# Nanobody mutations against a Rhodocyclales winged helix-turn-helix domain-containing protein

Target: MMAGTFPKSGTQAARLLSVLLTGLAIGPLNGWRNIGIYRLADTVLQLRKAGWAVQTDRVERDNRFGERCSFASYTLPGDVIDAAGEDGQTFARHEAAMMASTVRKVAA

Starting nanobody (numbered sequentially, as is the target): QVQLQESGGGLVQPGGSLRLSCAASGRIFSNLADGWFRQAPGKGREFVASIKLSDGSTDYTDSVKGRFTISRDNAKNTMYLQMNNLKPEDTATYYCARIFPAVDPYSDNPLAHWGQGTQVTVSS

A model of the two together, with the target as the first chain:
């Protein structure tokens, strides 16, 4: 598998990619709550168009009204993360540092 | 994918000690942290301790400082929580987590991968 093109630093796509390069899974609720991405699937599509092989899994849960719902869960496969190599990990650390700085500013 | 398995929970008298273990599978990413959270019945999940994978720096919630020590064996991809001088208020289900620490890592629902939990009960 090949690494994709890195998005511009500080964008929503860069925040999503920085999380995915850690091997963590992320869904729409945590996308909004933790990294401020309202339409997570659109940002995933942007990464796919940039060449990132983002994997989608479906997670099923009942909502508070007993209705069975299906949610996306997004990951990068390990071989894609390996293909991004140290450049990918450097990108992820840089973007994570930017997020930490921004969150502190908003909380103050 | 990361999988996390806690062990070492149990019943202990006040003043006693336990050591929790969290075995992880999968690649280690230096921009993550490992941590422990706990949830008592009827309460929200709360942060206990963390250790950054990059430099080993630690953080603790105030109520456990001086009593609990987090550590990590990188070769085994395993983290530990040494809990000394245990108190009844430490009674909870303890969860290990691999945490994305850049955003709200100490909230009740950080970006993280979670273990299944191990019970710690401190009772006479």
């Amino acid at each position: 598998m090949m690494a994709g093109t890195f998005p511009k630093s500080g964008t929503q796509a860069a925040r999503l990619l920085s999380v995915l390069l850690t091997g963590l899974a992320i869904g729409p609720l945590n996308g909004w709550r933790n990294i401020g991405i309202y339409r997570l699937a659109d940002t995933v599509l942007q990464l796919r168009k940039a060449g990132w092989a983002v994997q989608t899994d479906r997670v099923e849960r009942d909502n508070r009204f007993g209705e069975r719902c299906s949610f996306a869960s997004y990951t990068l496969p390990g071989d894609v993360i390996d293909a991004a190599g140290e450049d990918g990990q450097t990108f992820a650390r840089h973007e994570a540092a930017m997020m930490a700085s921004t969150v502190r500013k908003v909380a103050a | 994918q990361v999988q996390l398995q806690e062990s070492g929970g149990g019943l202990v008298q006040p003043g006693g000690s336990l050591r929790l273990s969290c075995a992880a599978s999968g690649r280690i990413f230096s921009n993550l942290a490992d941590g422990w959270f706990r949830q008592a019945p009827g309460k929200g999940r709360e942060f206990v301790a963390s250790i950054k994978l990059s430099d080993g720096s630690t953080d603790y919630t105030d109520s456990v400082k001086g009593r609990f020590t987090i550590s990590r064996d990188n070769a085994k991809n395993t983290m530990y929580l040494q809990m000394n001088n245990l108190k009844p208020e430490d009674t909870a289900t303890y969860y290990c987590a691999r945490i994305f620490p850049a955003v709200d890592p100490y909230s009740d629902n950080p970006l993280a991968h979670w273990g299944q939990g191990t019970q710690v009960t401190v009772s006479s």

All structures are computed, and every gain, loss or tie in binding is a prediction rather than a measurement.

## Round 1: F100->W

In the binder's CDR3, F100 rests against a largely hydrophobic patch made of target V19, T22, L24, A96 and M99. Replacing it with tryptophan is predicted to be deleterious. W100 keeps V19, L24 and M99 and reaches I35, but gives up T22 and A96, while binder V103 loses target N34. The larger ring probably cannot settle into the same space.

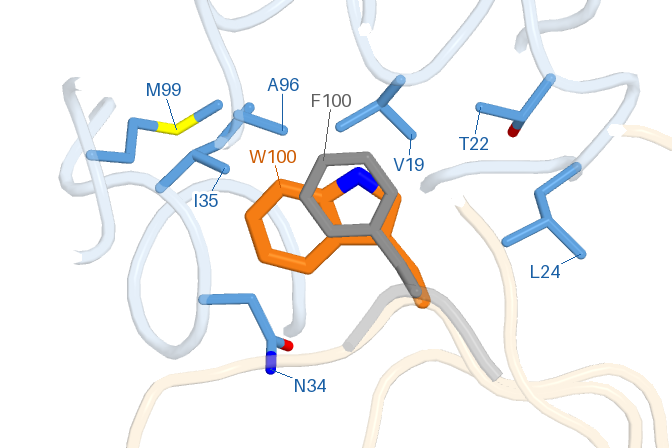
F100->W near target V19, T22, L24, I35, A96 and M99, with the old side chain gray, the new one orange and target residues blue. These views use one predicted model apiece and draw its polar contacts as dashes; the discussion ignores those that don't recur across predictions.

## Round 2: F100->L + S107->K

This pair changes the same ring along with CDR3 residue S107, which grazes target R33. The variant is predicted to bind far worse. L100 only brushes target V19 and L24, and K107 finds no lasting partner. Binder Y106 gains target V106, but binder V103 loses target V103. Poorer filling of the hydrophobic patch is a likely cause, though this round cannot separate the mutations.

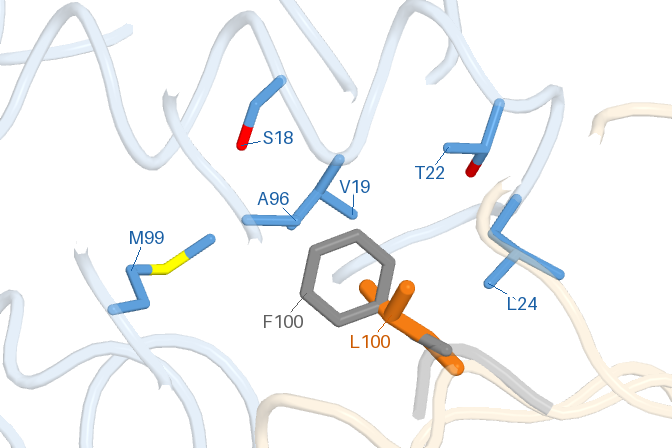
F100->L with target V19, T22, L24, A96 and M99.

## Round 3: S30->N

S30, in CDR1, makes only a faint contact with target R93. Asparagine here is predicted to be neutral, and the starting design remains the running best. N30 holds no persistent contact, and binder F29 loses target Q89. The serine seems to contribute little, so another small polar residue is tolerated.

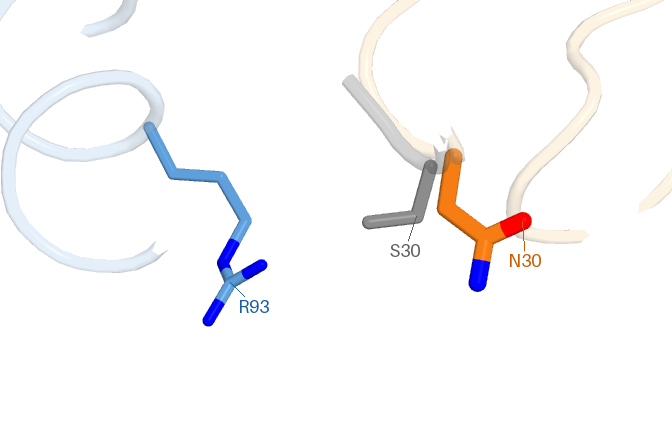
S30->N beside target R93.

## Round 4: V103->G

The binder's V103, in CDR3, sits against target N34, M99 and V103. By the score, the glycine variant is inferior. G103 retains just a light touch on N34, although binder D104 gains a backbone hydrogen bond to that residue. The bond apparently cannot repay the lost nonpolar packing, and glycine may also loosen the loop.

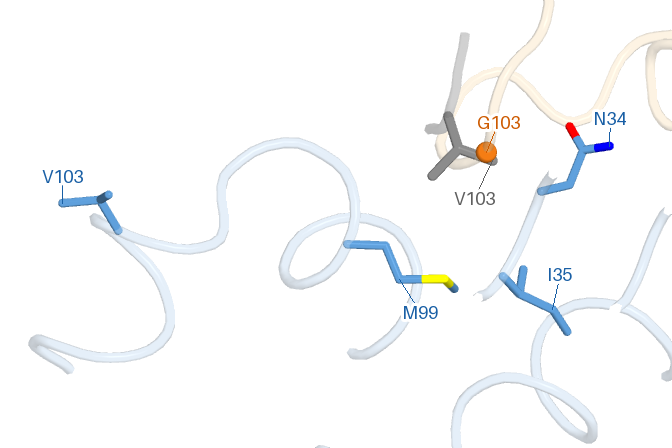
Binder V103->G with target N34, I35, M99 and V103.

## Round 5: A102->G + N109->D

Both positions are in CDR3, where A102 contacts helical target residue A96 and N109 lies along target R33. Together the mutations are predicted to be strongly deleterious. D109 forms a salt bridge with R33, but G102 leaves A96 and only skims N34. Binder L32 and V103 also lose target L24 and V103, respectively. Lost packing may outweigh the new charge pair, but neither mutation is tested alone.

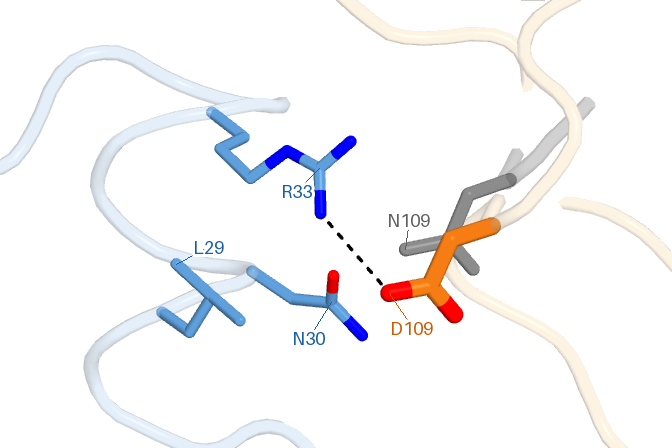
N109->D near target L29, N30 and R33.

## Round 6: S30->R

A long, positively charged side chain replaces the CDR1 serine at the edge of target R93. The variant is predicted to bind about as well as the running best and is not kept. R30 makes no stable contact with the target. As with asparagine, the side chain probably stays in solvent, where its identity matters little.

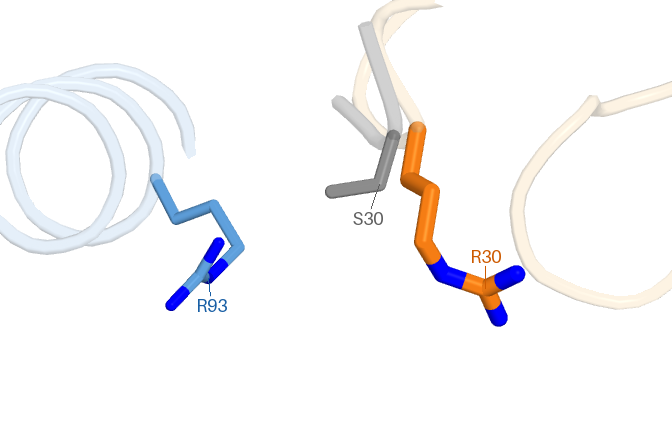
S30->R beside target R93.

## Round 7: F29->I + V103->L

F29 in CDR1 spans target T22, G23, I81 and Q89, while binder V103 meets target N34, M99 and V103. This combination is far inferior by the score. I29 keeps only T22, and L103 loses M99. Binder N31 gains a hydrogen bond to the backbone of target A92, but binder L32 loses L24, and both F100 and A102 lose A96. Thinner packing across both loops plausibly explains the drop, with each mutation's share unknown.

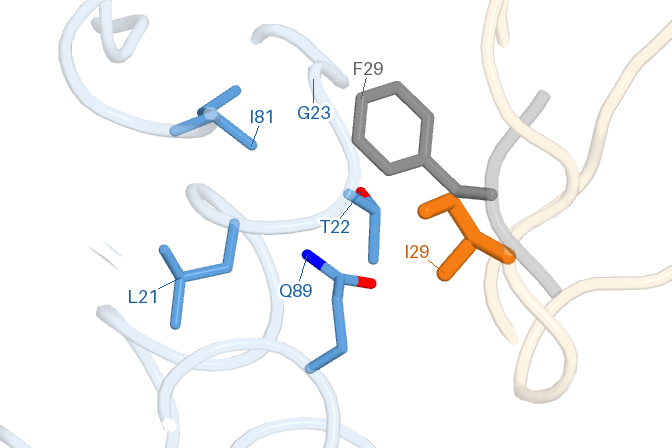
F29->I with target L21, T22, G23, I81 and Q89.

## Round 8: F29->L

Here the only change is to the CDR1 ring that covers target T22, G23, I81 and Q89. Leucine is predicted to bind much worse. Like isoleucine, it holds on to T22 alone. The likely problem is that a smaller aliphatic side chain surrenders the ring's reach and offers no new interaction in exchange.

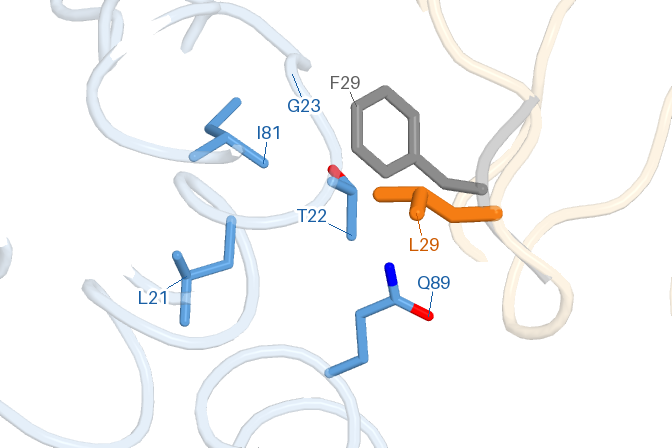
F29->L with target L21, T22, G23, I81 and Q89.

## Round 9: V103->Y + L111->Y

Tyrosines replace two aliphatic CDR3 residues: V103, which contacts target N34, M99 and V103, and L111, which nestles among target V19, I26, N30 and N34. The pair is predicted to be severely deleterious. The variant cannot be placed reliably on the target, so its contacts are unknown. Bulky rings may crowd the area around N34, but that is conjecture.

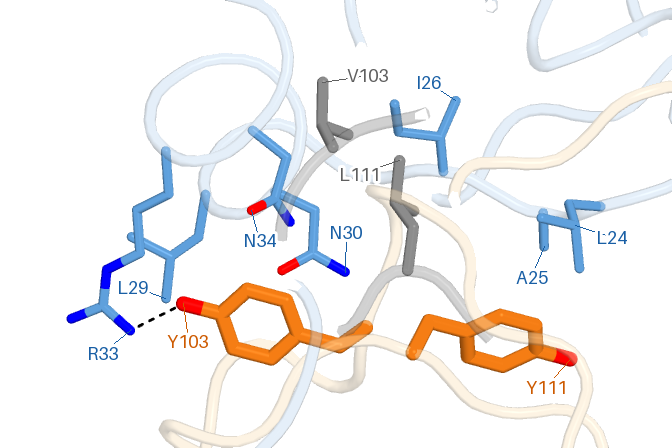
Binder V103->Y + L111->Y near target L24, I26, N30, R33 and N34.

## Round 10: D104->W + S107->Y

In CDR3, D104 has no regular partner on the target, and S107 lightly touches target R33. With aromatic residues at both positions, the design is predicted to bind worse. W104 grazes target K105 and Y107 leans against target V106, while binder L32 loses target L24. New contacts near the target's C-terminus seem a poor trade for one in the central patch.

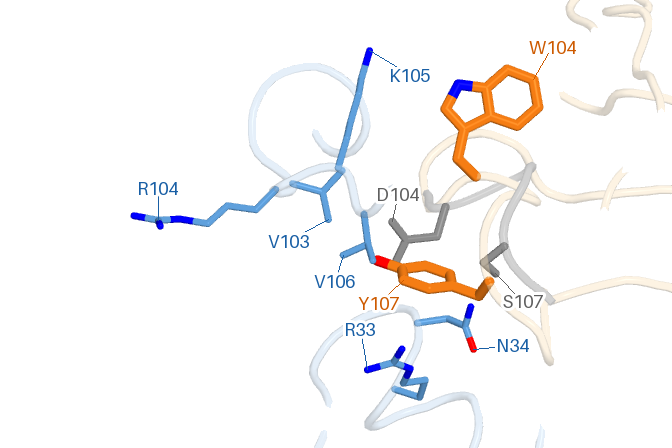
D104->W + S107->Y near target R33, N34, V103, K105 and V106.

## Round 11: R98->T + D104->S

R98, at the base of CDR3, just reaches target L24, and D104 makes no consistent target contact. By the score, this variant is much inferior to the running best. Its predicted placement is too uncertain for contacts to explain why. One or both charged residues might help shape CDR3 from within the binder.

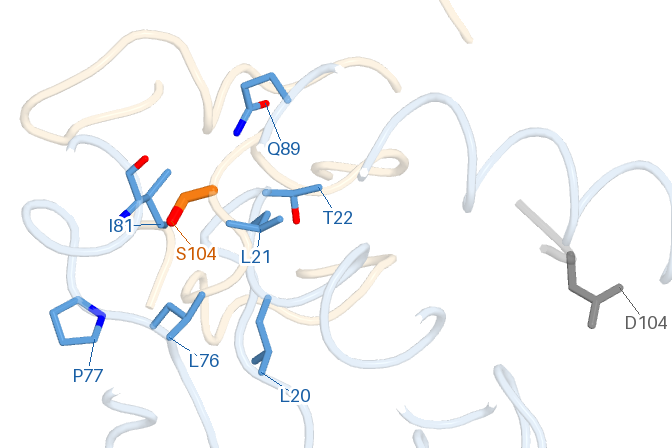
D104->S, with the variant laid onto the earlier design's pose and target L21, T22, I81 and Q89 drawn.

## Round 12: F100->L

Leucine now replaces F100 on its own, removing the ring that contacts target V19, T22, L24, A96 and M99. The mutation is predicted to be highly deleterious. L100 again only brushes V19 and L24, and binder V103 loses target V103. Binder N109 gains a hydrogen bond to target N30 and binder H113 meets L24, evidently without compensating. This mutation alone could account for round 2, and it suggests that hydrophobicity is not enough without a matching shape.

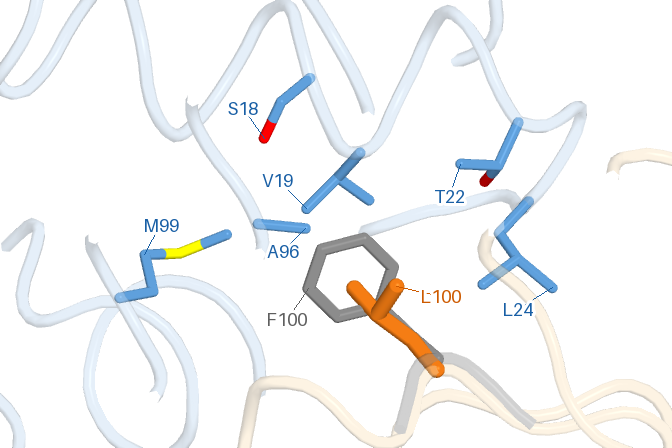
F100->L with target S18, V19, T22, L24, A96 and M99.

## Round 13: F100->G + D104->N

This pair strips the side chain from F100, in the patch around target V19, L24 and M99, and removes the charge from the unengaged D104. The variant is predicted to bind worse. G100 scarcely reaches L24, N104 skims target N34 and V103, and the binder settles in a different position. Binder P101 meets V19 and S30 hydrogen bonds to Q89, while F29, N31 and L32 lose target Q89, R93 and T22, respectively. This rearrangement may be why the penalty is milder than with leucine.

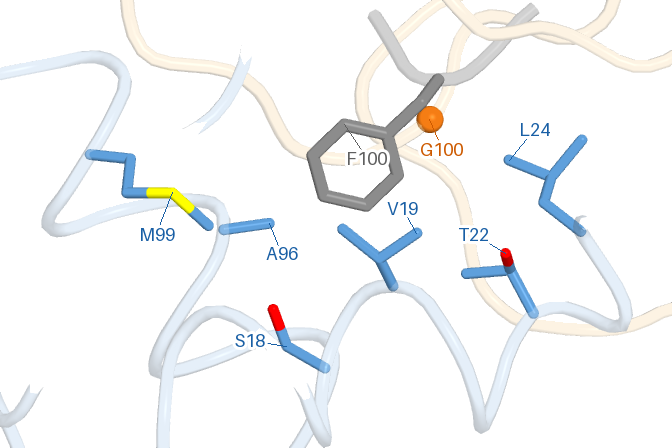
F100->G with target V19, T22, L24, A96 and M99.

## Round 14: P110->I

P110 precedes L111 in CDR3 and has only a marginal contact with target N34. The isoleucine variant is predicted to bind far worse. I110 does not engage the target, and binder H113 gains target L24 as binder L32 loses it. These small changes hardly explain so large a drop. Proline's constrained backbone may be what holds this stretch in shape.

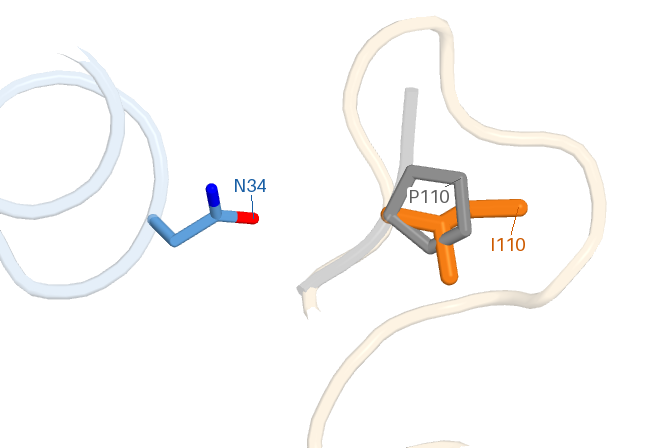
P110->I beside target N34.

## Round 15: D108->S

D108 in CDR3 forms a salt bridge with R33 on a target helix. Serine is predicted to be beneficial, and this variant becomes the running best. S108 has no lasting contact with the target, so the contacts do not explain the gain. An exposed salt bridge often yields little once its charges shed water, and serine may suit the loop better.

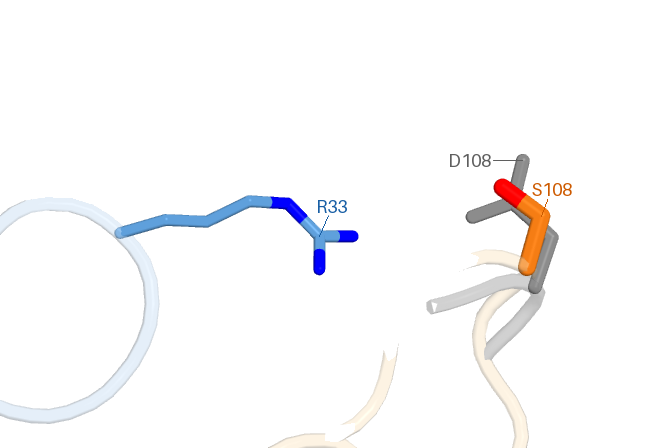
D108->S beside target R33.

## Round 16: P101->G

P101 lies between F100 and A102 in CDR3 and does not consistently touch the target. Against the running best, which now carries S108, the glycine variant is far inferior by the score. G101 grazes target N34 and the binder moves on the target. Binder L32 trades T22 for A96, A102 loses A96, and S30 and F100 pick up R93 and S18, respectively. The proline probably stiffens the loop and positions its neighbors.

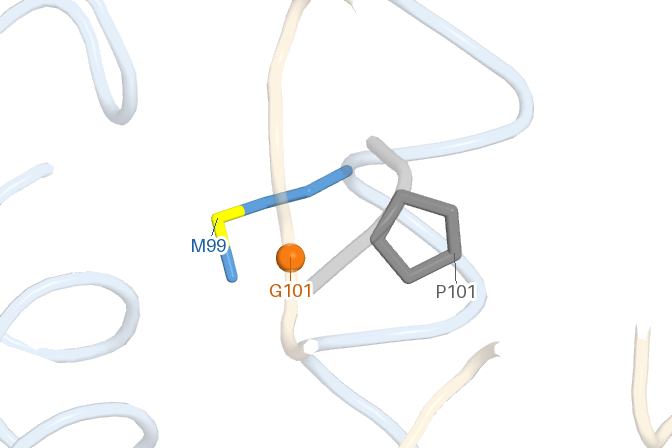
P101->G near target M99, with the old binder laid onto the new pose.

## Round 17: L32->I + P110->D

L32 in CDR1 rests on target T22 and L24, and P110 lightly touches target N30 and N34. The pair is predicted to bind much worse. I32 moves to target R93 and A96, and binder A102 loses A96. D110 contacts and hydrogen bonds to N30, while binder S30 and H113 bond to target Q89 and T22, respectively, and F100 reaches S18. The extra hydrogen bonds apparently cannot offset displaced packing or the missing proline, and either mutation could be responsible.

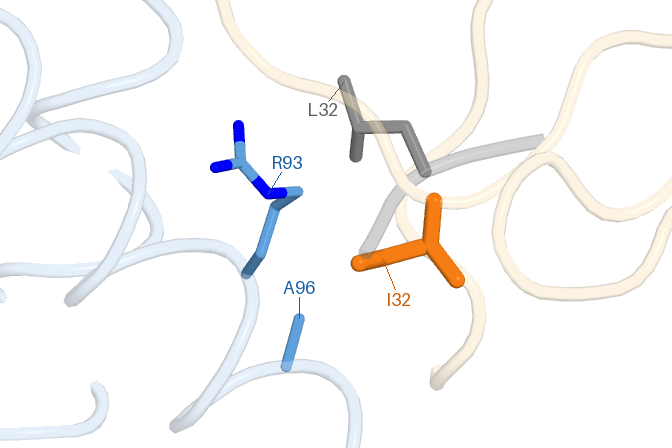
L32->I near target R93 and A96, with the old binder laid onto the new pose.

## Round 18: F29->N + N31->S

Both mutations fall in CDR1, where F29 covers target T22, G23, I81 and Q89, and N31 lies against target R93. The variant is superior by the score and becomes the running best, with S108 retained. N29 keeps T22 and hydrogen bonds to Q89, while S31 leaves R93 and just brushes T22. Unlike leucine or isoleucine, asparagine can pair with the glutamine's amide, which may make up for the ring. The gain cannot be assigned to either mutation alone.

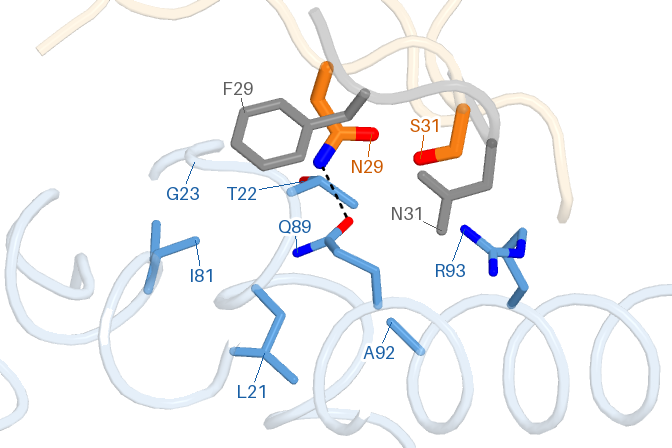
F29->N + N31->S with target T22, G23, I81, Q89 and R93.

## Round 19: P110->Y

Tyrosine replaces the CDR3 proline that skims target N30 and N34. The mutation is predicted to be strongly deleterious and is not kept. Y110 makes only a slight contact with N30, and binder V103 loses target V103. Aliphatic, acidic and aromatic replacements have all accompanied large predicted losses here, which points to a backbone role for proline.

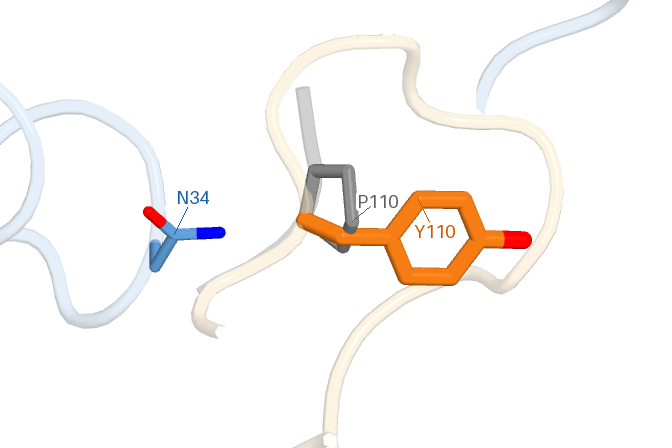
P110->Y beside target N34.

## Final design and what the target favors

The best design overall carries F29->N + N31->S + D108->S. It is predicted to bind better than the starting nanobody, and its interface is modelled with confidence.

Final sequence: QVQLQESGGGLVQPGGSLRLSCAASGRINSSLADGWFRQAPGKGREFVASIKLSDGSTDYTDSVKGRFTISRDNAKNTMYLQMNNLKPEDTATYYCARIFPAVDPYSSNPLAHWGQGTQVTVSS

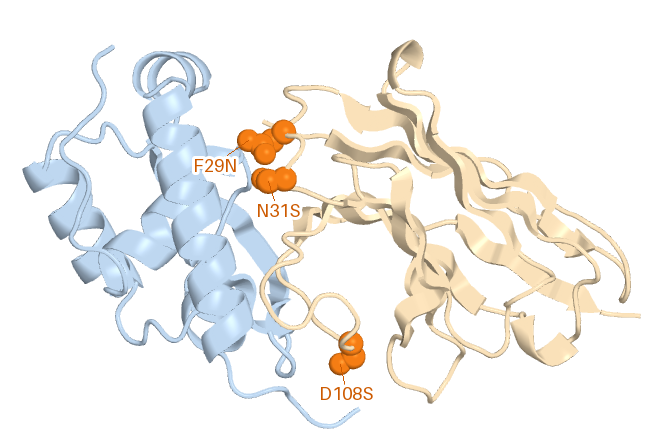
The whole final complex, with the target pale blue, the binder pale orange and the side chains that differ from the start as orange spheres.

The predictions favor a closely fitted hydrophobic center. Binder F100 covers target V19, T22, L24 and M99, and phenylalanine outperforms every replacement tried. Around it, the favored side chains are compact and nonpolar: L32 on target T22 and L24, A102 on A96, V103 on target N34, M99 and V103, and L111 among V19, I26, N30 and N34. Of these, only V103 is changed in isolation, so the evidence for the others is less direct. The predictions also favor keeping P101 and P110, probably for the shape they give CDR3.

Polar residues suit the rim. N29, introduced together with S31, hydrogen bonds to target Q89. Binder R27, never mutated, forms a salt bridge with target D82, bonds to the backbone of G78 and rests against I81. N109 lies along target R33 and makes a backbone hydrogen bond to N34. Serine is preferred to aspartate at binder position 108, and position 30 tolerates asparagine or arginine.

The predictions argue against glycine in the central stretch of CDR3, aliphatic residues at position 29, and the bulky aromatic pairs tried in CDR3. They also give no reason to seek a salt bridge to target R33, or to add hydrogen bonds at the expense of the central packing.